# Redesigning an antibody Fv against a DUF4176 protein

The target is a DUF4176 domain-containing protein from Coriobacteriales.

Target sequence: MITNLDWLPVGSVVGLEGGERPVMIAGVMVTDGETSQLWDYLGYPYPEGRQQAGDFFFNKPQINEIYHVGFMNSTACAFQAYVEDKTPEFEEDKAKHKGAK

Starting heavy (HC) and light (LC) chains, each numbered sequentially: VH: DVQLQESGPSLVKPSQTLSLTCSVTGDSSSSLGLSWIRKFPGNRLEYMGYVLTKRPSKYNPSLKSRISITRDTSKNQYYLDLNSVTTEDTATYYCANLSLSYWGQGTLVTVSA VL: DIVLTQSPATLSVTPGNSVSLSCRASQSIDALLHWYQQKSHESPRLLIKYASARASGIPSRFSGSGSGTDFTLSINSVETEDFGMYFCQQAREFPATFGGGTKLEIK

Structure prediction before any mutation:
Amino acid sequence: MITNLDWLPVGSVVGLEGGERPVMIAGVMVTDGETSQLWDYLGYPYPEGRQQAGDFFFNKPQINEIYHVGFMNSTACAFQAYVEDKTPEFEEDKAKHKGAK
Amino acid sequence: DVQLQESGPSLVKPSQTLSLTCSVTGDSSSSLGLSWIRKFPGNRLEYMGYVLTKRPSKYNPSLKSRISITRDTSKNQYYLDLNSVTTEDTATYYCANLSLSYWGQGTLVTVSA
Amino acid sequence: DIVLTQSPATLSVTPGNSVSLSCRASQSIDALLHWYQQKSHESPRLLIKYASARASGIPSRFSGSGSGTDFTLSINSVETEDFGMYFCQQAREFPATFGGGTKLEIK
């Protein structure tokens, strides 16, 4: 299992606090188009994948189990570095969004 | 602007439990968890394990069942317990974030009779 | 565990010259290798992540290359502040492991 990640990559499978089923991470640093709220992750039910009403938006503190860390090659590593570098801006944007009416 | 600081005794006797605290200050809302690492005399680094913000913990097999890493959510503190220490556990102990991109200052623990 | 072998153990250099440090993995780790600097009485500082990406605030004289098993940290025009220990660390498999280090010292 890949180790030492502050951001879990797409393809990771996690358990969420209060959830009954595993969730597969399908996106990072996402916006919920309905609410315009920013979230760390977008996920889908595991193993079915995307369902009509199964989109999960969640933040890192909600993760209580890591079943699988997604596949990482050189391209994924480049994206991971970008995500890590962009984290301060993303967290600032989340704070502004929460503080707005 | 997260700050990490290790604390605990600097001297532990063989066969006792080494217990350290990592205090976290600043904004940690983006944190997935916390790691413990140690550096032996002679510059050898060993990754000891981690705990996630909500759990579970995962440990280096080299430490077997001697290690426990836990968290107190009310105090924003993380703990390392290492049981049955020997002089070979003498090292500088660090806490760090999961990616090991930000480290505490470290605390030297000497195991000696 | 994945073993990382760093060479040389010690590298003596006159400031202004360039150096390369080697890290070799016992099995492929793709690009999941990070480089750290540790000066006397300081904590490790992340220099290069994912083999080739500079961490925030790291001067451009530091660069990394490689993938698979063979990795290189390059320092162009070494400055006096660069002397200290350098470690590689793999993130491919738990537990994370570190190389034995290369000491960069003034010639």

Every structure and binding outcome here is computed rather than measured.

## The heavy-chain loops and CDR-L2

Might a variant with R to K at HC position 55 and S to T at HC position 99 bind the target more poorly?

Result: Yes, poorer binding is expected. HC K55 in CDR-H2 gains a salt bridge to target E65. In CDR-H3, however, HC T99 rests against target N4, L5 and D6 without serine's hydrogen bonds to D6, and neighbouring bonds to N4 and D6 disappear. Threonine's extra methyl may crowd this spot.

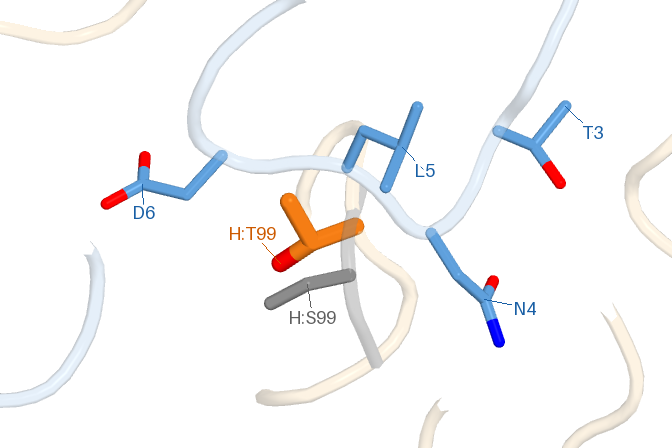
HC S to T at position 99 beside target T3 to D6, with the old side chain gray, the new orange and the target blue. Here and below, any dashes link polar atoms that lie close in one sampled model; only those that persist from model to model count as bonds in the text.

Would S to T at HC position 29 and L to M at HC position 52 tighten or loosen the grip?

Result: Loosen it, the prediction says. HC position 29 in CDR-H1 loses its faint touch on target P61. HC L52 lies against target I66, whereas methionine only grazes target I2, and LC A91 loses its backbone bond to target T3. Branched leucine may fit the hydrophobic I66 better.

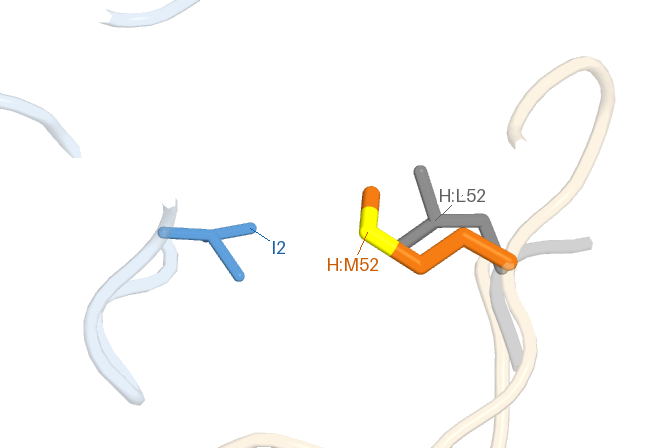
HC L to M at position 52 near target I2, with the old binder overlaid on the new pose.

If R to K at HC position 55 and Y to W at LC position 50 went in, would the complex be more or less stable?

Result: More stable, as modelled, so this becomes the current lead. HC K55, like arginine, only brushes target N64 and E65. In CDR-L2, the larger LC W50 keeps tyrosine's helix contacts and hydrogen bond to target E84 while reaching L5 and M72. LC R92 also engages target I2 and M72. The added burial may help, though neither replacement is isolated.

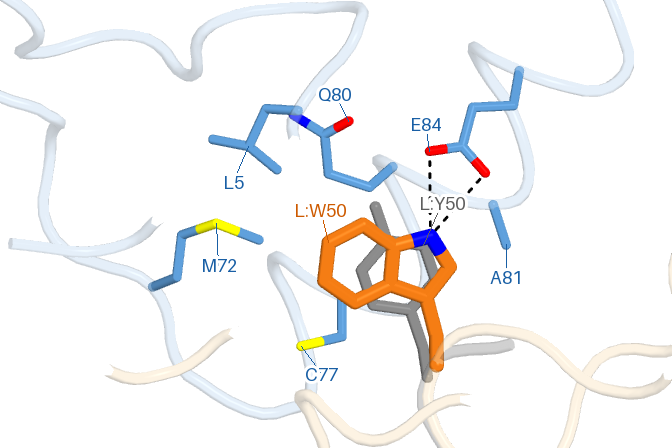
LC Y to W at position 50 among target L5, M72, C77, Q80, A81 and E84.

## The CDR3 loops and their neighbours

How do S to K at HC position 99 and E to R at LC position 93 affect recognition of the target?

Result: Predicted recognition suffers badly. The variant cannot be placed reliably, so its contacts are unknown. In the current lead, HC S99 hydrogen-bonds to target D6, while LC E93 in CDR-L3 skims target M1 and T3. Lysine complements D6 in charge but may be too long.

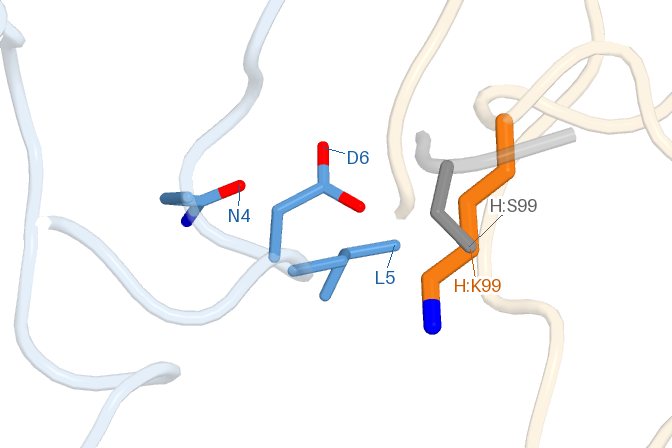
HC S to K at position 99, with target N4, L5 and D6.

Might a variant with L to N at HC position 100 and Q to H at LC position 89 bind more poorly?

Result: Yes, far poorer binding is expected. HC L100 sits against target N4 and LC Q89 just reaches it, but neither new residue holds a contact. HC Y50 picks up target M1 and T3, yet hydrogen bonds to T3, N4 and D6 vanish. The original pair probably helps shape the cradle for the target's N-terminus.

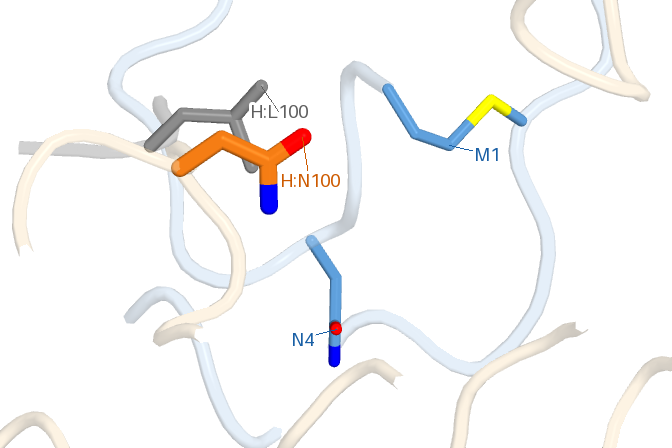
HC L to N at position 100, with target M1 and N4.

Would N to V at HC position 97 and A to D at LC position 91 tighten or loosen the grip?

Result: Loosen it greatly, by prediction. No trustworthy arrangement emerges. Valine's side chain cannot reproduce the hydrogen bond from HC N97 to target D6, and aspartate puts a charge where LC A91 pairs backbone to backbone with target T3. Either could be responsible.

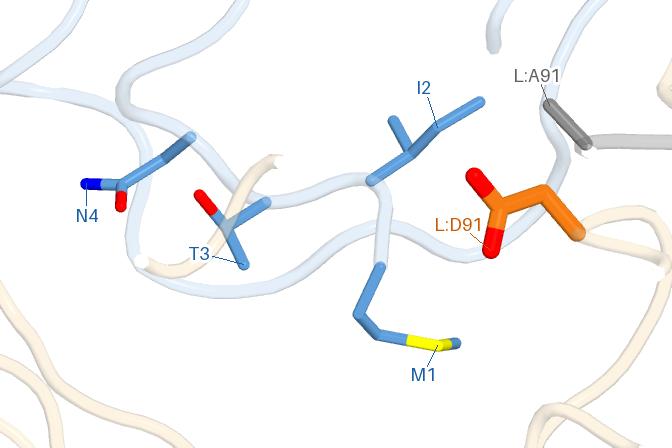
LC A to D at position 91, with target M1 to N4.

With S to G at HC position 99 and W to Y at LC position 50, would the complex be more or less stable?

Result: More stable in the model, and this becomes the current lead. HC G99 keeps only the backbone bond to target D6. LC Y50 retains the helix contacts and target L5 but releases M72, as does the hydrogen bond from LC R92. These losses do not explain the gain, though tryptophan is evidently dispensable.

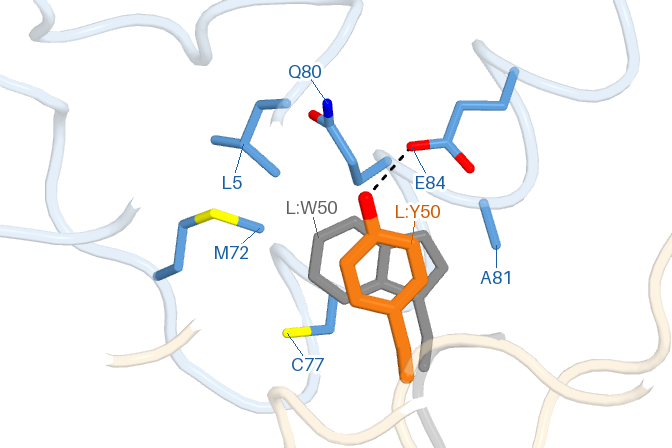
LC W to Y at position 50 among target L5, M72, C77, Q80, A81 and E84.

What do S to D at HC position 31 and N to D at HC position 97 do to recognition?

Result: Recognition is predicted to suffer severely. The modelled placement is too uncertain to read. HC S31 in CDR-H1 only skirts target K60 and P61, but HC N97 bonds to target D6. Aspartate there would swap a hydrogen-bond donor for a like charge, plausibly repelling D6.

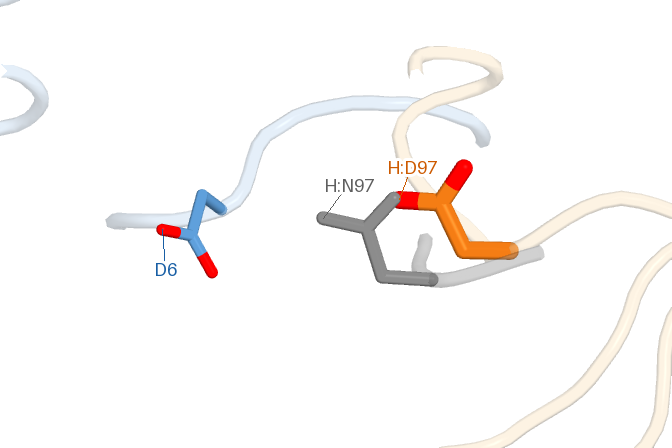
HC N to D at position 97, with target D6.

## The target's helix and E17

Might a variant with A to M at LC position 31 and A to Y at LC position 53 bind more poorly?

Result: No; it should bind better, and it becomes the current lead. The alanines scarcely reach target C77 and A81. Now LC M31 in CDR-L1 meets target S74, and LC Y53 in CDR-L2 covers A78 and A81. The helix's small side chains seem to leave room for larger partners.

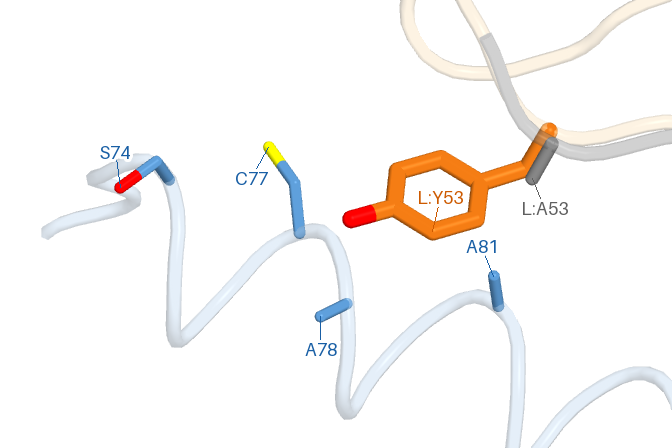
LC A to Y at position 53, with target S74, C77, A78 and A81.

Would K to R at HC position 54 and Y to M at LC position 53 tighten or loosen the grip?

Result: A much looser grip is predicted. HC R54 keeps the salt bridge to target E17 but loses lysine's packing against E17, P61 and N64. LC M53 holds target A78 but not A81. HC Y47 also leaves target N4, and LC Y50 leaves L5. Preserving charge does not preserve fit.

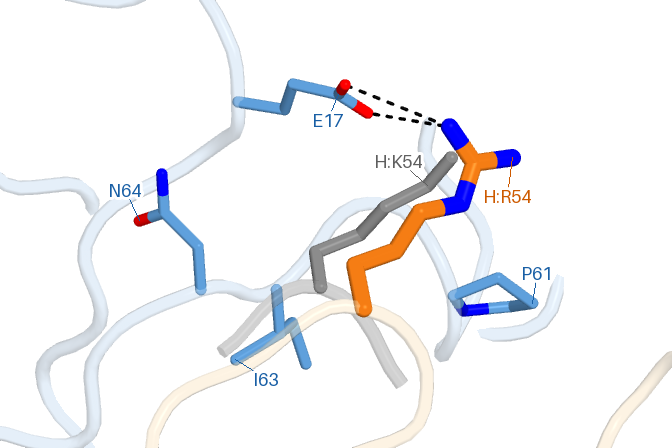
HC K to R at position 54, with target E17, P61, I63 and N64.

If K to I at HC position 54 and A to G at LC position 91 went in, would the complex be more or less stable?

Result: About equally stable, as computed, so the current lead stays. HC I54 leans on target E17, without the salt bridge or the P61 and N64 contacts. LC G91 keeps the backbone bond to target T3. The salt bridge therefore looks optional, and losing lysine's packing need not explain the previous outcome.

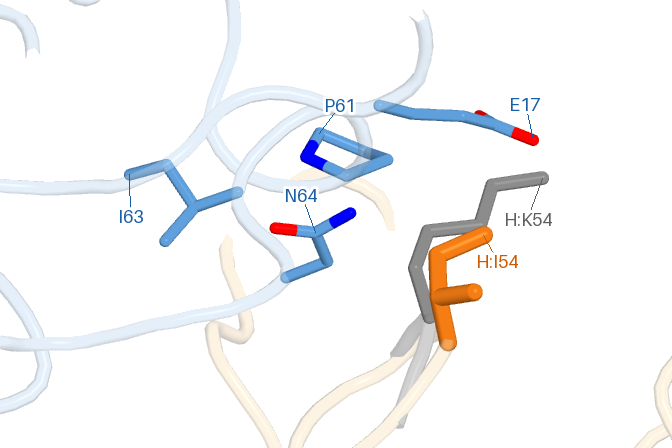
HC K to I at position 54, with target E17, P61, I63 and N64.

## The target's N-terminus, strand and helix edge

How do S to G at HC position 31 and G to K at HC position 99 affect recognition?

Result: Modelled recognition suffers heavily. HC G31 loses serine's light touch on target K60 and P61, and HC K99 presses on target D6 without glycine's backbone bond. The binder shifts, with HC L32 trading target L8, K60 and I63 for L5. Lysine again appears too bulky here, though it again has company.

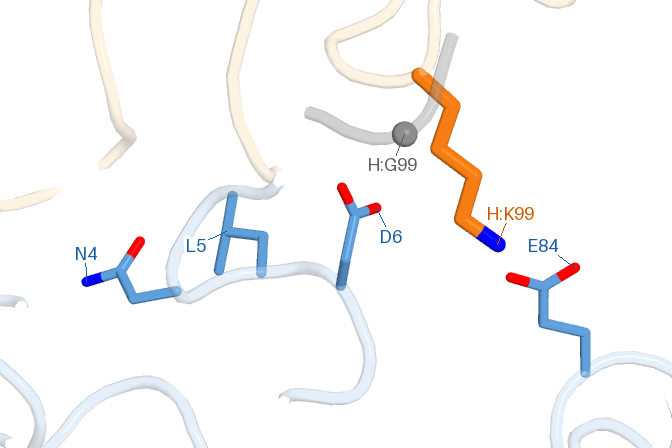
HC G to K at position 99, with target N4, L5, D6 and E84.

Might a variant with P to L at HC position 56 and G to S at HC position 99 bind more poorly?

Result: No; binding should be similar, and the current lead stays. HC L56 settles on target E65, which proline only grazes, and HC S99 restores the side-chain bond to target D6. Meanwhile HC L52 loses target E65 and HC L32 loses L8. Gains and losses may cancel.

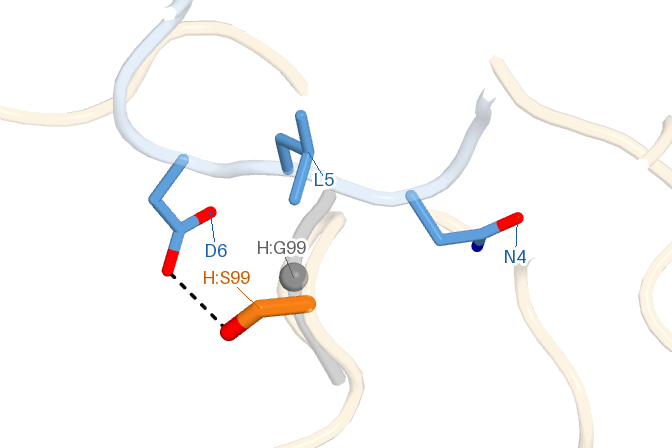
HC G to S at position 99, with target N4, L5 and D6.

Would L to D at HC position 52 and P to D at HC position 56 tighten or loosen the grip?

Result: Loosen it sharply, the model suggests. HC L52 covers target E65 and I66, and HC P56 brushes N64 and E65, but neither aspartate stays in contact. Packing on target I63, M72 and L5 also slips. Negative charges probably suit neither acidic E65 nor hydrophobic I66.

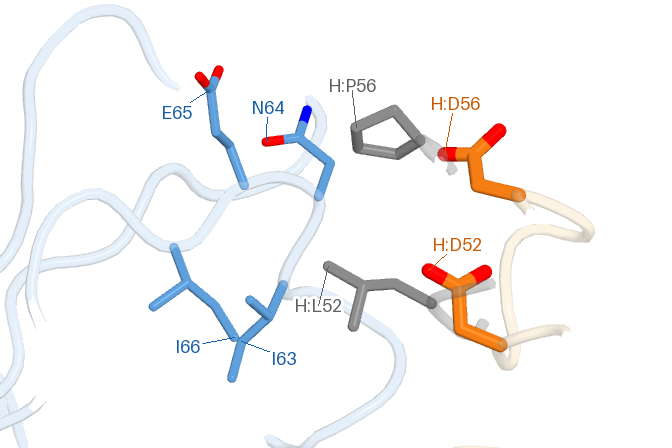
HC L to D at position 52 and P to D at position 56, with target I63 to I66.

With Y to P at HC position 50 and F to Y at LC position 94, would the complex be more or less stable?

Result: Less stable, by prediction. LC Y94 lies on target T3 as phenylalanine does, while HC P50 loses tyrosine's slight touch there. LC Q89 gains a bond to target N4, but framework residue HC Y47 lets go of it. Proline may distort the base of CDR-H2.

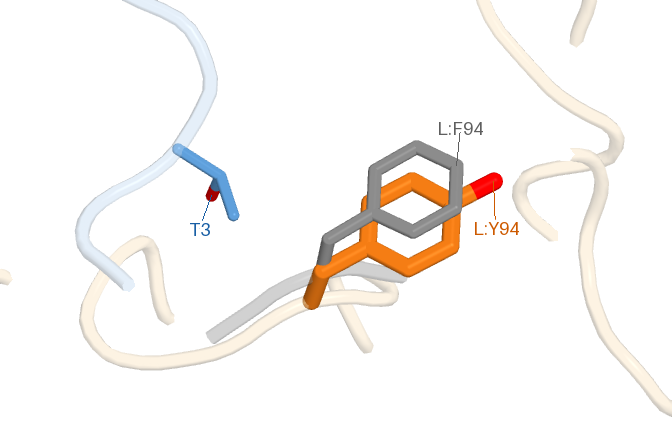
LC F to Y at position 94, with target T3.

What do K to R at HC position 58 and M to A at LC position 31 do to recognition?

Result: Recognition is expected to suffer. Either side chain at HC position 58 hardly reaches target M1. LC A31 gives up methionine's contact with target S74 and only grazes C77, which LC L32 now meets. Losing methionine is the likelier cause, though it is not isolated.

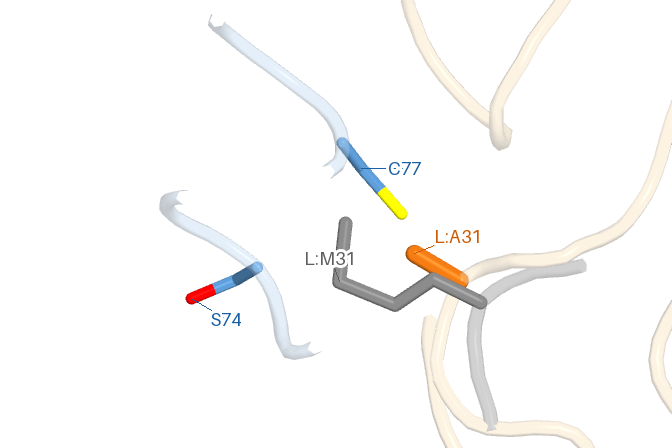
LC M to A at position 31, with target S74 and C77.

## What this target wants

The best design is predicted to bind far better than the start, with a confidently modelled interface. It carries HC K55, HC G99, LC M31 and LC Y53.

Final sequence: VH: DVQLQESGPSLVKPSQTLSLTCSVTGDSSSSLGLSWIRKFPGNRLEYMGYVLTKKPSKYNPSLKSRISITRDTSKNQYYLDLNSVTTEDTATYYCANLGLSYWGQGTLVTVSA VL: DIVLTQSPATLSVTPGNSVSLSCRASQSIDMLLHWYQQKSHESPRLLIKYASYRASGIPSRFSGSGSGTDFTLSINSVETEDFGMYFCQQAREFPATFGGGTKLEIK

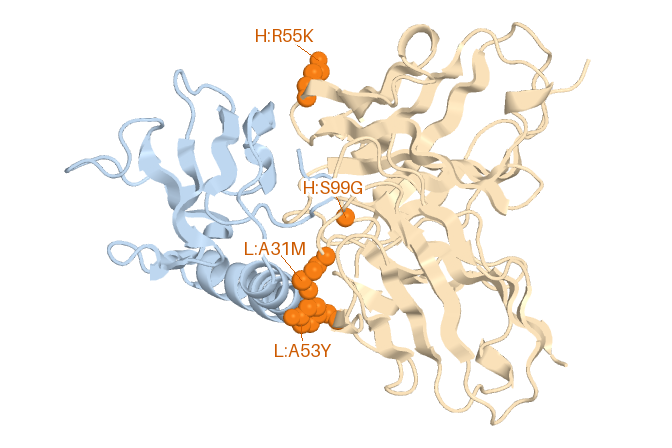
The final complex, with the target pale blue, the binder pale orange and changed side chains as orange spheres.

At the target's N-terminus, the predictions favor close hydrogen bonding: HC N97 and G99 to D6, HC Y47 and L98 to N4, and LC A91 to T3. HC position 99 suits glycine or serine, and LC position 91 alanine or glycine.

Along the target's helix, they favor broad side chains: an aromatic at LC position 50, with LC M31 and Y53 alongside. Framework residue LC K49 keeps its salt bridges to target E84 and D85 but is never varied. Around the target's strand, the models favor hydrophobic packing from HC L32 and L52, while HC position 54 accepts lysine or isoleucine.

Since replacements always come in pairs, the warnings are tentative. The predictions disfavor aspartate facing target D6, T3 or E65, anything larger than serine at HC position 99, arginine at HC position 54, proline at HC position 50, and disturbing HC L100 and LC Q89 together.